# Mutating a minibinder against Aldehyde-activating protein

The target was Aldehyde-activating protein.

Target sequence: MSNNLYARAECGCGAVALLVAGEPEAIDTRLGLAWWPETALQLTQGADWLELTDEWRGEHRLRVESCRRCGDRLMVSRDGWVETTLEWVERLGLEVSSLSTSQALREDFGHERPGD

Starting 82-residue minibinder: MRAKREVMALIAEFVFEDGGMSPEEFRRLSEDMRQVRTVEELRRVAEDGLDIIREGVSSPRAKRELAKLRARIRRIIAEAAQ

In silico complex, binder last:
Amino acid sequence: MSNNLYARAECGCGAVALLVAGEPEAIDTRLGLAWWPETALQLTQGADWLELTDEWRGEHRLRVESCRRCGDRLMVSRDGWVETTLEWVERLGLEVSSLSTSQALREDFGHERPGD
Amino acid sequence: MRAKREVMALIAEFVFEDGGMSPEEFRRLSEDMRQVRTVEELRRVAEDGLDIIREGVSSPRAKRELAKLRARIRRIIAEAAQ
């Protein structure tokens, strides 16, 4: 096995699965979130179970992908970035305290500044 | 196109199970795949990715599985060209 960082992530019922490659660009431990370039994520299973919906905050449209079998929210996408839970970072074995934060990505996905 | 998604999913599964590609190489392949618009482009990008994996795998089992993967991908691409 090479030293590559890869993890498999599944929805709660196992119908949808993704490969996650490498480190996230940024995290937020208070919100329990991570942001990745979209090229780091690849659907590997369950395309027929994905439900695609829009979520609007102000003028920005966020694309939400959920499993319609169990309802789990898997990915939120905007402008080439993808938001996930921190669980995926933990599956990669990364120490969250060593990873970067990003006010810009947090705001682009409609979240408050830290400390609000 | 469906063929592009199927090919990329198969490569991703192989890389997760058997390796052969760094995350950086995977992300580059992912970007190239997103830009594919024709079957000829799909064939070129897919074969380039498989060549990277071939350089990166060492075990006899991984090499046998790679040969199966390549054959399956070529079949998908051939069907898409019809």

All structures and effects on binding described here were computed predictions, not measurements.

## Round 1: R27→K

R27→K, in the binder's second helix, was predicted to improve binding greatly. Arginine had hydrogen-bonded to the backbone of target A21 and E23 while resting against T39 and A40. Lysine kept the positive charge and lay against target A21, T39 and A40, but made neither hydrogen bond. Its slimmer tip may have suited this patch, although the contacts alone did not explain so large a gain. This variant became the baseline, the design on which further mutations were made.

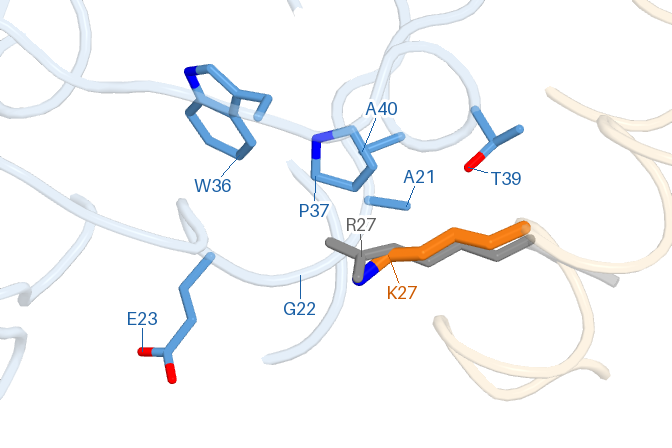
R27→K near target A21, E23, T39 and A40, with the old side chain in gray, the new one in orange and target residues in blue. Each close-up shows one of several predicted models, with close polar atoms joined by dashes; the text goes by what most predictions agree on, which may be fewer bonds.

## Round 2: E13→L + S30→N

E13→L in the first helix and S30→N in the second were together predicted to be beneficial. Leucine gave up glutamate's salt bridge to target R8 and hydrogen bond to T44, but still touched T44. Serine had simply rested on target T39, whereas the longer asparagine also hydrogen-bonded to the backbone of T39 and L41. Those bonds plausibly outweighed the losses, though neither mutation was tested alone. Both were carried forward.

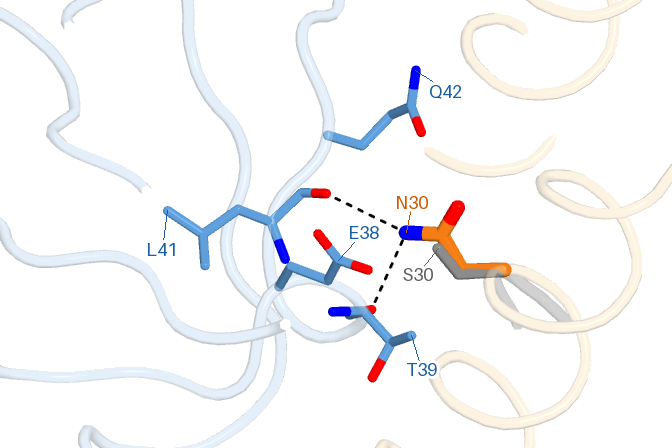
S30→N beside target E38, T39, L41 and Q42.

## Round 3: L13→I + K27→Q

The variant with L13→I + K27→Q, one mutation in each helix, was inferior to the baseline by the score. Isoleucine still met target T44, and glutamine still lay against target T39 and A40, so the contacts offered little explanation. Possible costs were the loss of lysine's charge and the weaker helix preference of the β-branched isoleucine. Neither mutation was kept.

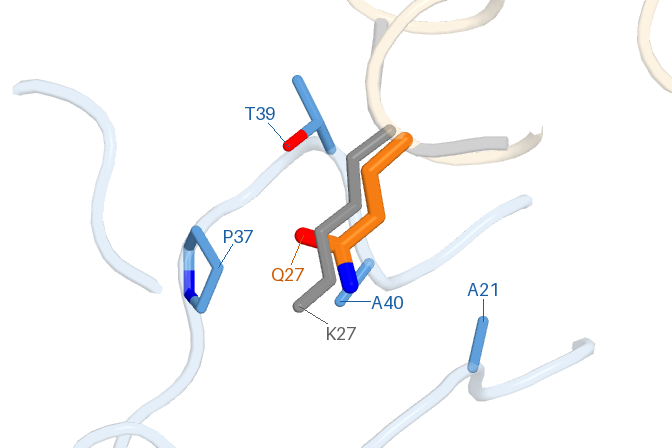
K27→Q near target A21, P37, T39 and A40.

## Round 4: F26→M

F26→M, in the second helix, was predicted to impair binding severely. The phenylalanine ring had spanned target Y6, L19 and A21, a hydrophobic patch on the strands. Methionine reached only Y6, and binder P23 also shifted its contacts from target A21 and G22 to Y6. A flexible chain apparently could not replace a broad, rigid ring here, and F26 stayed.

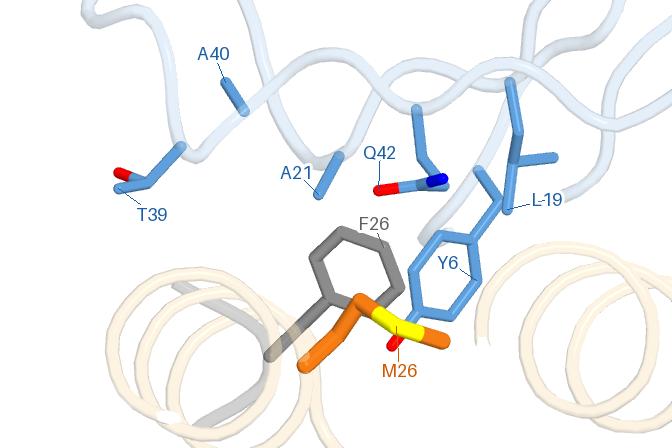
F26→M facing target Y6, L19 and A21.

## Round 5: M8→D + R34→K

Combining M8→D in the first helix with R34→K in the second was expected to hurt binding. Aspartate touched target Q42, as methionine had. Lysine preserved the salt bridge to target E38 but lost arginine's packing and backbone hydrogen bond there, and binder N30 lost its bond to target L41. Arginine's branched head can engage several partners at once, which may have mattered, but so might the new charge at position 8. The baseline stood.

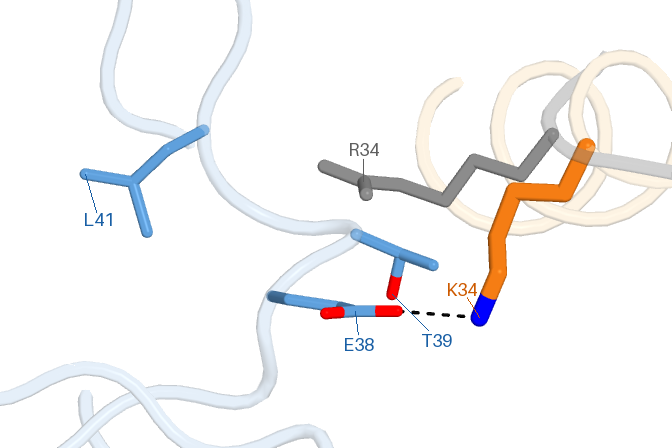
R34→K beside target E38, T39 and L41.

## Round 6: F16→H + F26→Y

F16→H + F26→Y, which changed an aromatic residue in each helix, was predicted to be strongly deleterious. In the baseline, F16 covered target Y6, A7, R8 and L19, adjoining the patch under binder F26. The variant could not be placed reliably on the target, so its contacts were unknown. Making both rings more polar may have undermined the hydrophobic center of the interface. The pair was dropped.

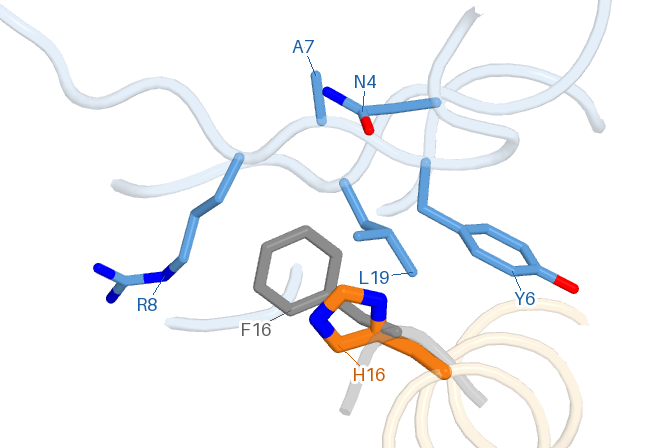
F16→H with target Y6, A7, R8 and L19.

## Round 7: M8→W + L13→E

Two first-helix mutations, M8→W + L13→E, were predicted to impair binding. Tryptophan kept the contact with target Q42 and added a hydrogen bond to it, as did binder N30, but binder A12 lost touch with Q42. Glutamate only grazed target T44, where leucine had sat. The extra hydrogen bonds seemingly did not repay the lost packing, and the baseline was retained.

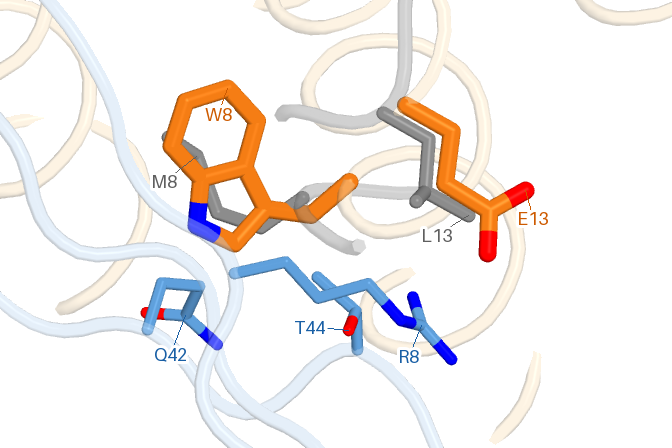
M8→W + L13→E near target R8, Q42 and T44.

## Round 8: V15→E + N30→D

With V15→E in the first helix and N30→D in the second, the design was far inferior by the score. No trustworthy binding arrangement emerged, leaving only the old contacts to reason from. Valine had leaned on target Y6, an unpromising place for a negative charge. Asparagine had bonded to the backbone of target T39 and L41, and aspartate, though similar in shape, lacks its hydrogen-bond donor. Either change could have been responsible, and neither was adopted.

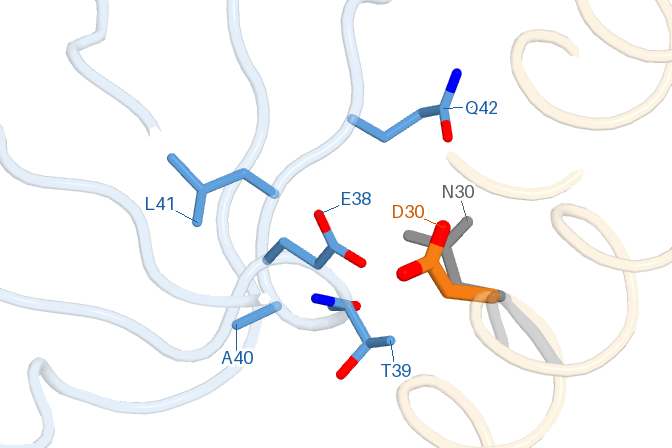
N30→D, with the variant laid onto the earlier design's pose, near target T39, L41 and Q42.

## Round 9: P23→L

P23→L, at the start of the second helix, was expected to hurt binding substantially. Leucine retained proline's contacts with target L5, A21 and G22 and added Y6. Elsewhere, binder R5 gained a salt bridge to target E65. These added contacts did not account for the result. One inference is that proline's constrained backbone helped shape the turn out of the preceding loop, where binder M21 and S22 made backbone hydrogen bonds to target Y6. Proline was kept.

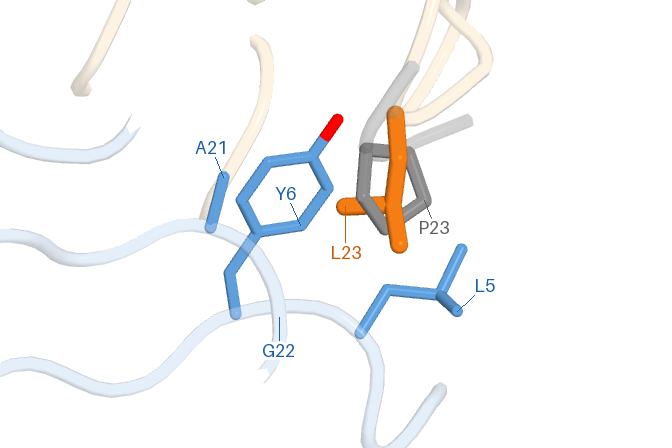
P23→L against target L5, Y6, A21 and G22.

## Round 10: M8→W + F16→Y

The first-helix pair M8→W + F16→Y was predicted to be deleterious. Tyrosine covered the same target residues as phenylalanine: Y6, A7, R8 and L19. As in round 7, tryptophan hydrogen-bonded to target Q42 while binder A12 lost its contact there. The repetition suggested that the bulky indole disturbed local packing, although M8→W was never tested alone. The baseline did not change.

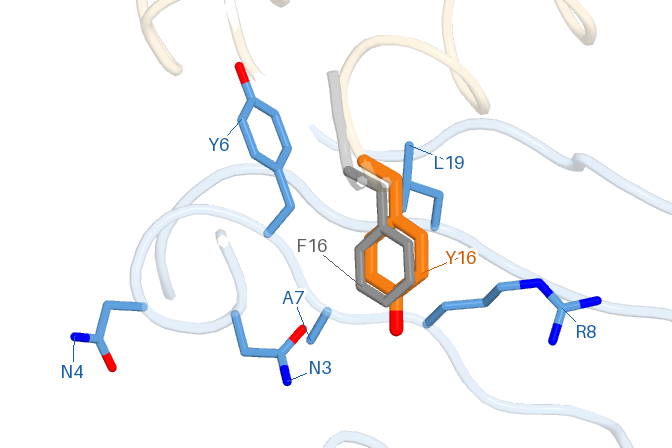
F16→Y near target N3, Y6, A7, R8 and L19.

## Round 11: F16→Y + E31→G

F16→Y in the first helix, now joined by E31→G in the second, was superior by the score. Tyrosine again preserved the ring's contacts with target Y6, A7, R8 and L19. Binder E31 had touched target T39 but also sat close to the like-charged target E38. Glycine gave up most of that contact and removed the charge. Relief of repulsion was a reasonable explanation, though a contribution from tyrosine could not be excluded. Both mutations entered the baseline.

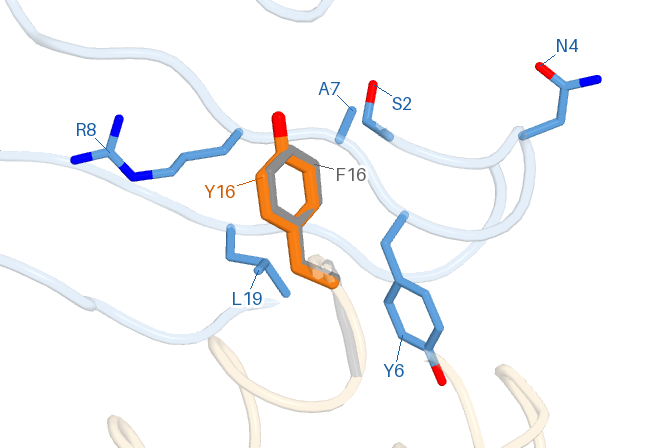
F16→Y near target S2, Y6, A7, R8 and L19.

## Round 12: M8→S

On its own, M8→S in the first helix was predicted to impair binding. Serine hardly reached target Q42, against which methionine had lain. Binder A12 also lost target L19, and binder P23 lost target A21. Methionine's length thus appeared to help seat the binder, with effects beyond its immediate partner. M8 remained.

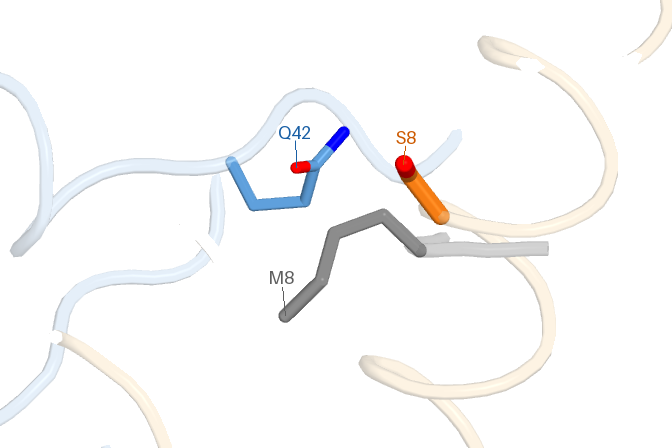
M8→S beside target Q42.

## Round 13: M8→V + K27→R

A large loss of binding was predicted for M8→V + K27→R, which shortened a first-helix side chain and restored the original arginine in the second. Valine still touched target Q42, and arginine lay on target T39 and A40. Despite some new contacts elsewhere, the two packing losses of round 12 recurred, and binder N30 lost its bond to target L41. The result agreed with the preference for lysine in round 1, though valine may have shared the blame. Both were discarded.

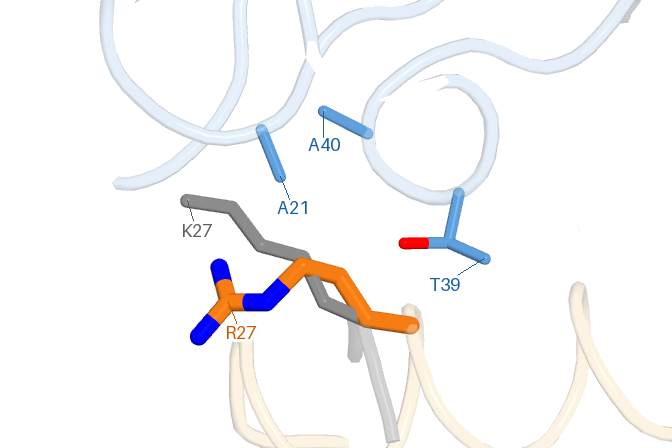
K27→R against target A21, T39 and A40.

## Round 14: A12→Q + K27→R

Pairing A12→Q in the first helix with K27→R in the second gave a design far inferior by the score. Alanine had fitted against target L19 and Q42. Glutamine kept Q42 and bonded to the backbone of target L43 but left L19, while binder R5 and L13 lost target A47 and T44, respectively. The larger side chain may have pushed the helix away. Arginine regained its bonds to the backbone of target A21 and E23, which had brought no net advantage over lysine in round 1. The baseline was unchanged.

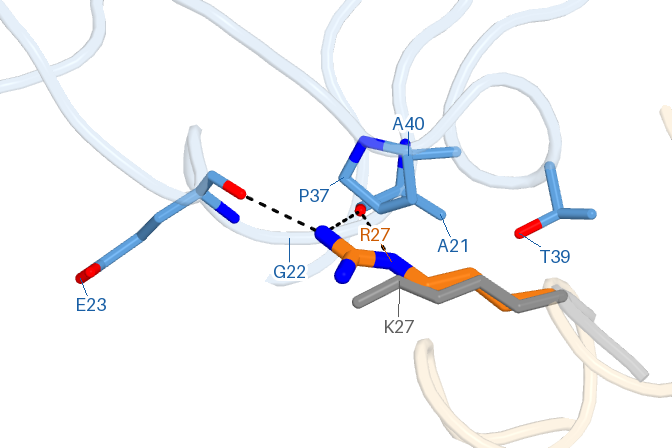
K27→R near target A21, E23, T39 and A40.

## Round 15: L13→A + F26→Y

L13→A in the first helix plus F26→Y in the second was expected to hurt binding badly. Alanine was left with only a glancing contact to target T44. Tyrosine kept target Y6 and A21 but lost L19, as did binder A12, and binder R5 came away from target A47. The added hydroxyl may have been hard to accommodate in this hydrophobic patch, consistent with round 6, but both rounds included a second mutation. Neither change was retained.

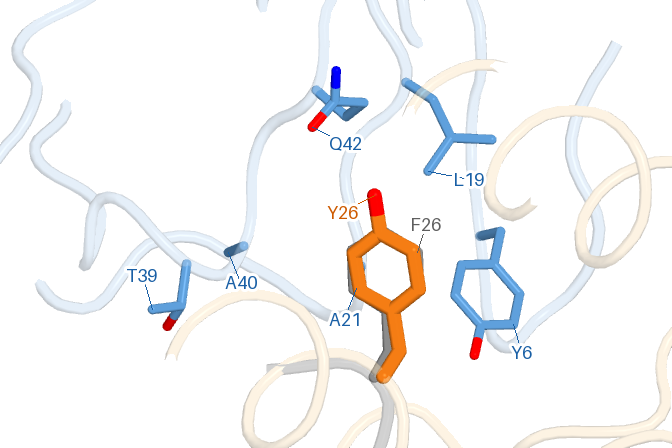
F26→Y facing target Y6, L19, A21 and Q42.

## Round 16: A12→G + N30→I

A12→G + N30→I, in the first and second helices respectively, was predicted to be highly deleterious. Without alanine's methyl group, position 12 lost target Q42 and only skimmed L19 and T44. Glycine also tends to destabilize helices. Isoleucine rested on target T39 and Q42 but could not reproduce asparagine's hydrogen bonds, and binder R34 lost its bond to the backbone of target E38. The two likely costs could not be separated, and the pair was set aside.

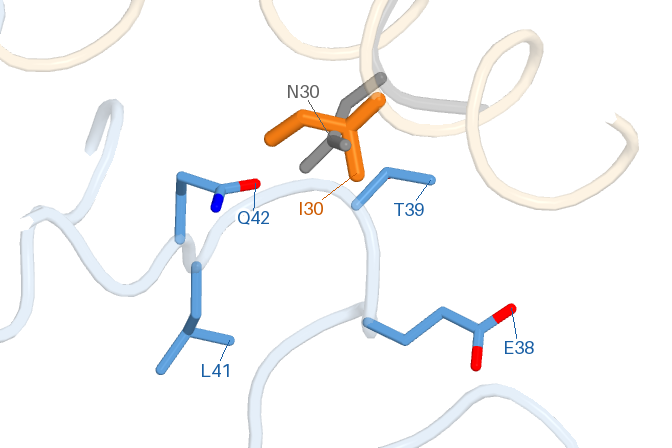
N30→I beside target E38, T39, L41 and Q42.

## Round 17: R5→K + R34→Y

R5→K in the first helix and R34→Y in the second were together predicted to impair binding. Lysine lost arginine's contact with target A47 and merely brushed Q42. Tyrosine still lay against target E38, but without the salt bridge or backbone hydrogen bond. As in round 5, the result fitted a preference for arginine opposite E38 without isolating it. Both arginines stayed.

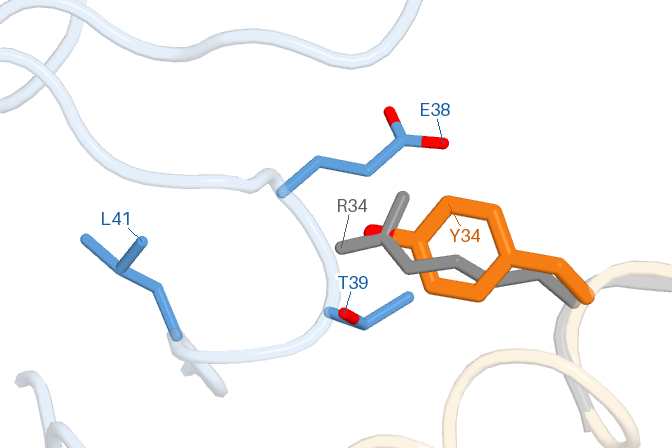
R34→Y beside target E38, T39 and L41.

## The design with E13→L + F16→Y + R27→K + S30→N + E31→G

The best design overall was the baseline established in round 11. It was far superior to the starting design by the score, and its interface was predicted with confidence.

Final sequence: MRAKREVMALIALFVYEDGGMSPEEFKRLNGDMRQVRTVEELRRVAEDGLDIIREGVSSPRAKRELAKLRARIRRIIAEAAQ

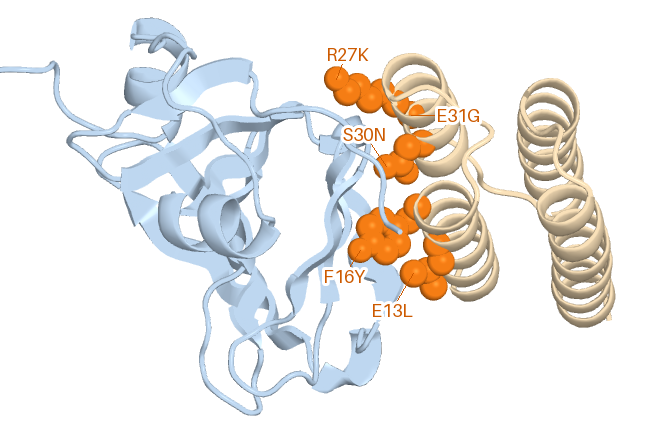
The whole final complex, with the target in pale blue, the binder in pale orange and the side chains that differ from the start as orange spheres.

## What the predictions favored for this target

The predictions favored two aromatic rings over the target's strand surface around Y6, L19 and A21. Binder position 26 did best with phenylalanine, while position 16 accommodated phenylalanine or tyrosine. Around them, the preferred binder had a small A12 against target L19 and Q42, and nonpolar M8, L13 and V15 against target Q42, T44 and Y6, respectively. Proline was favored at binder position 23, just after the loop that hydrogen-bonded to target Y6.

Along target E38 to L41, the preferred chemistry was polar. The binder did best with lysine rather than arginine at 27, asparagine at 30 to bond with the target backbone, and arginine at 34 to pair with target E38. Avoiding a negative charge at 31 may also have helped.

Single mutations argued most clearly against methionine at 26, leucine at 23, arginine at 27 and serine at 8. Paired mutations suggested also avoiding tryptophan at 8, a change of size at 12, tyrosine at 26 and acidic residues at 15 or 30. Additional contacts were an unreliable guide, since several variants gained hydrogen bonds or salt bridges and were still predicted to bind less well.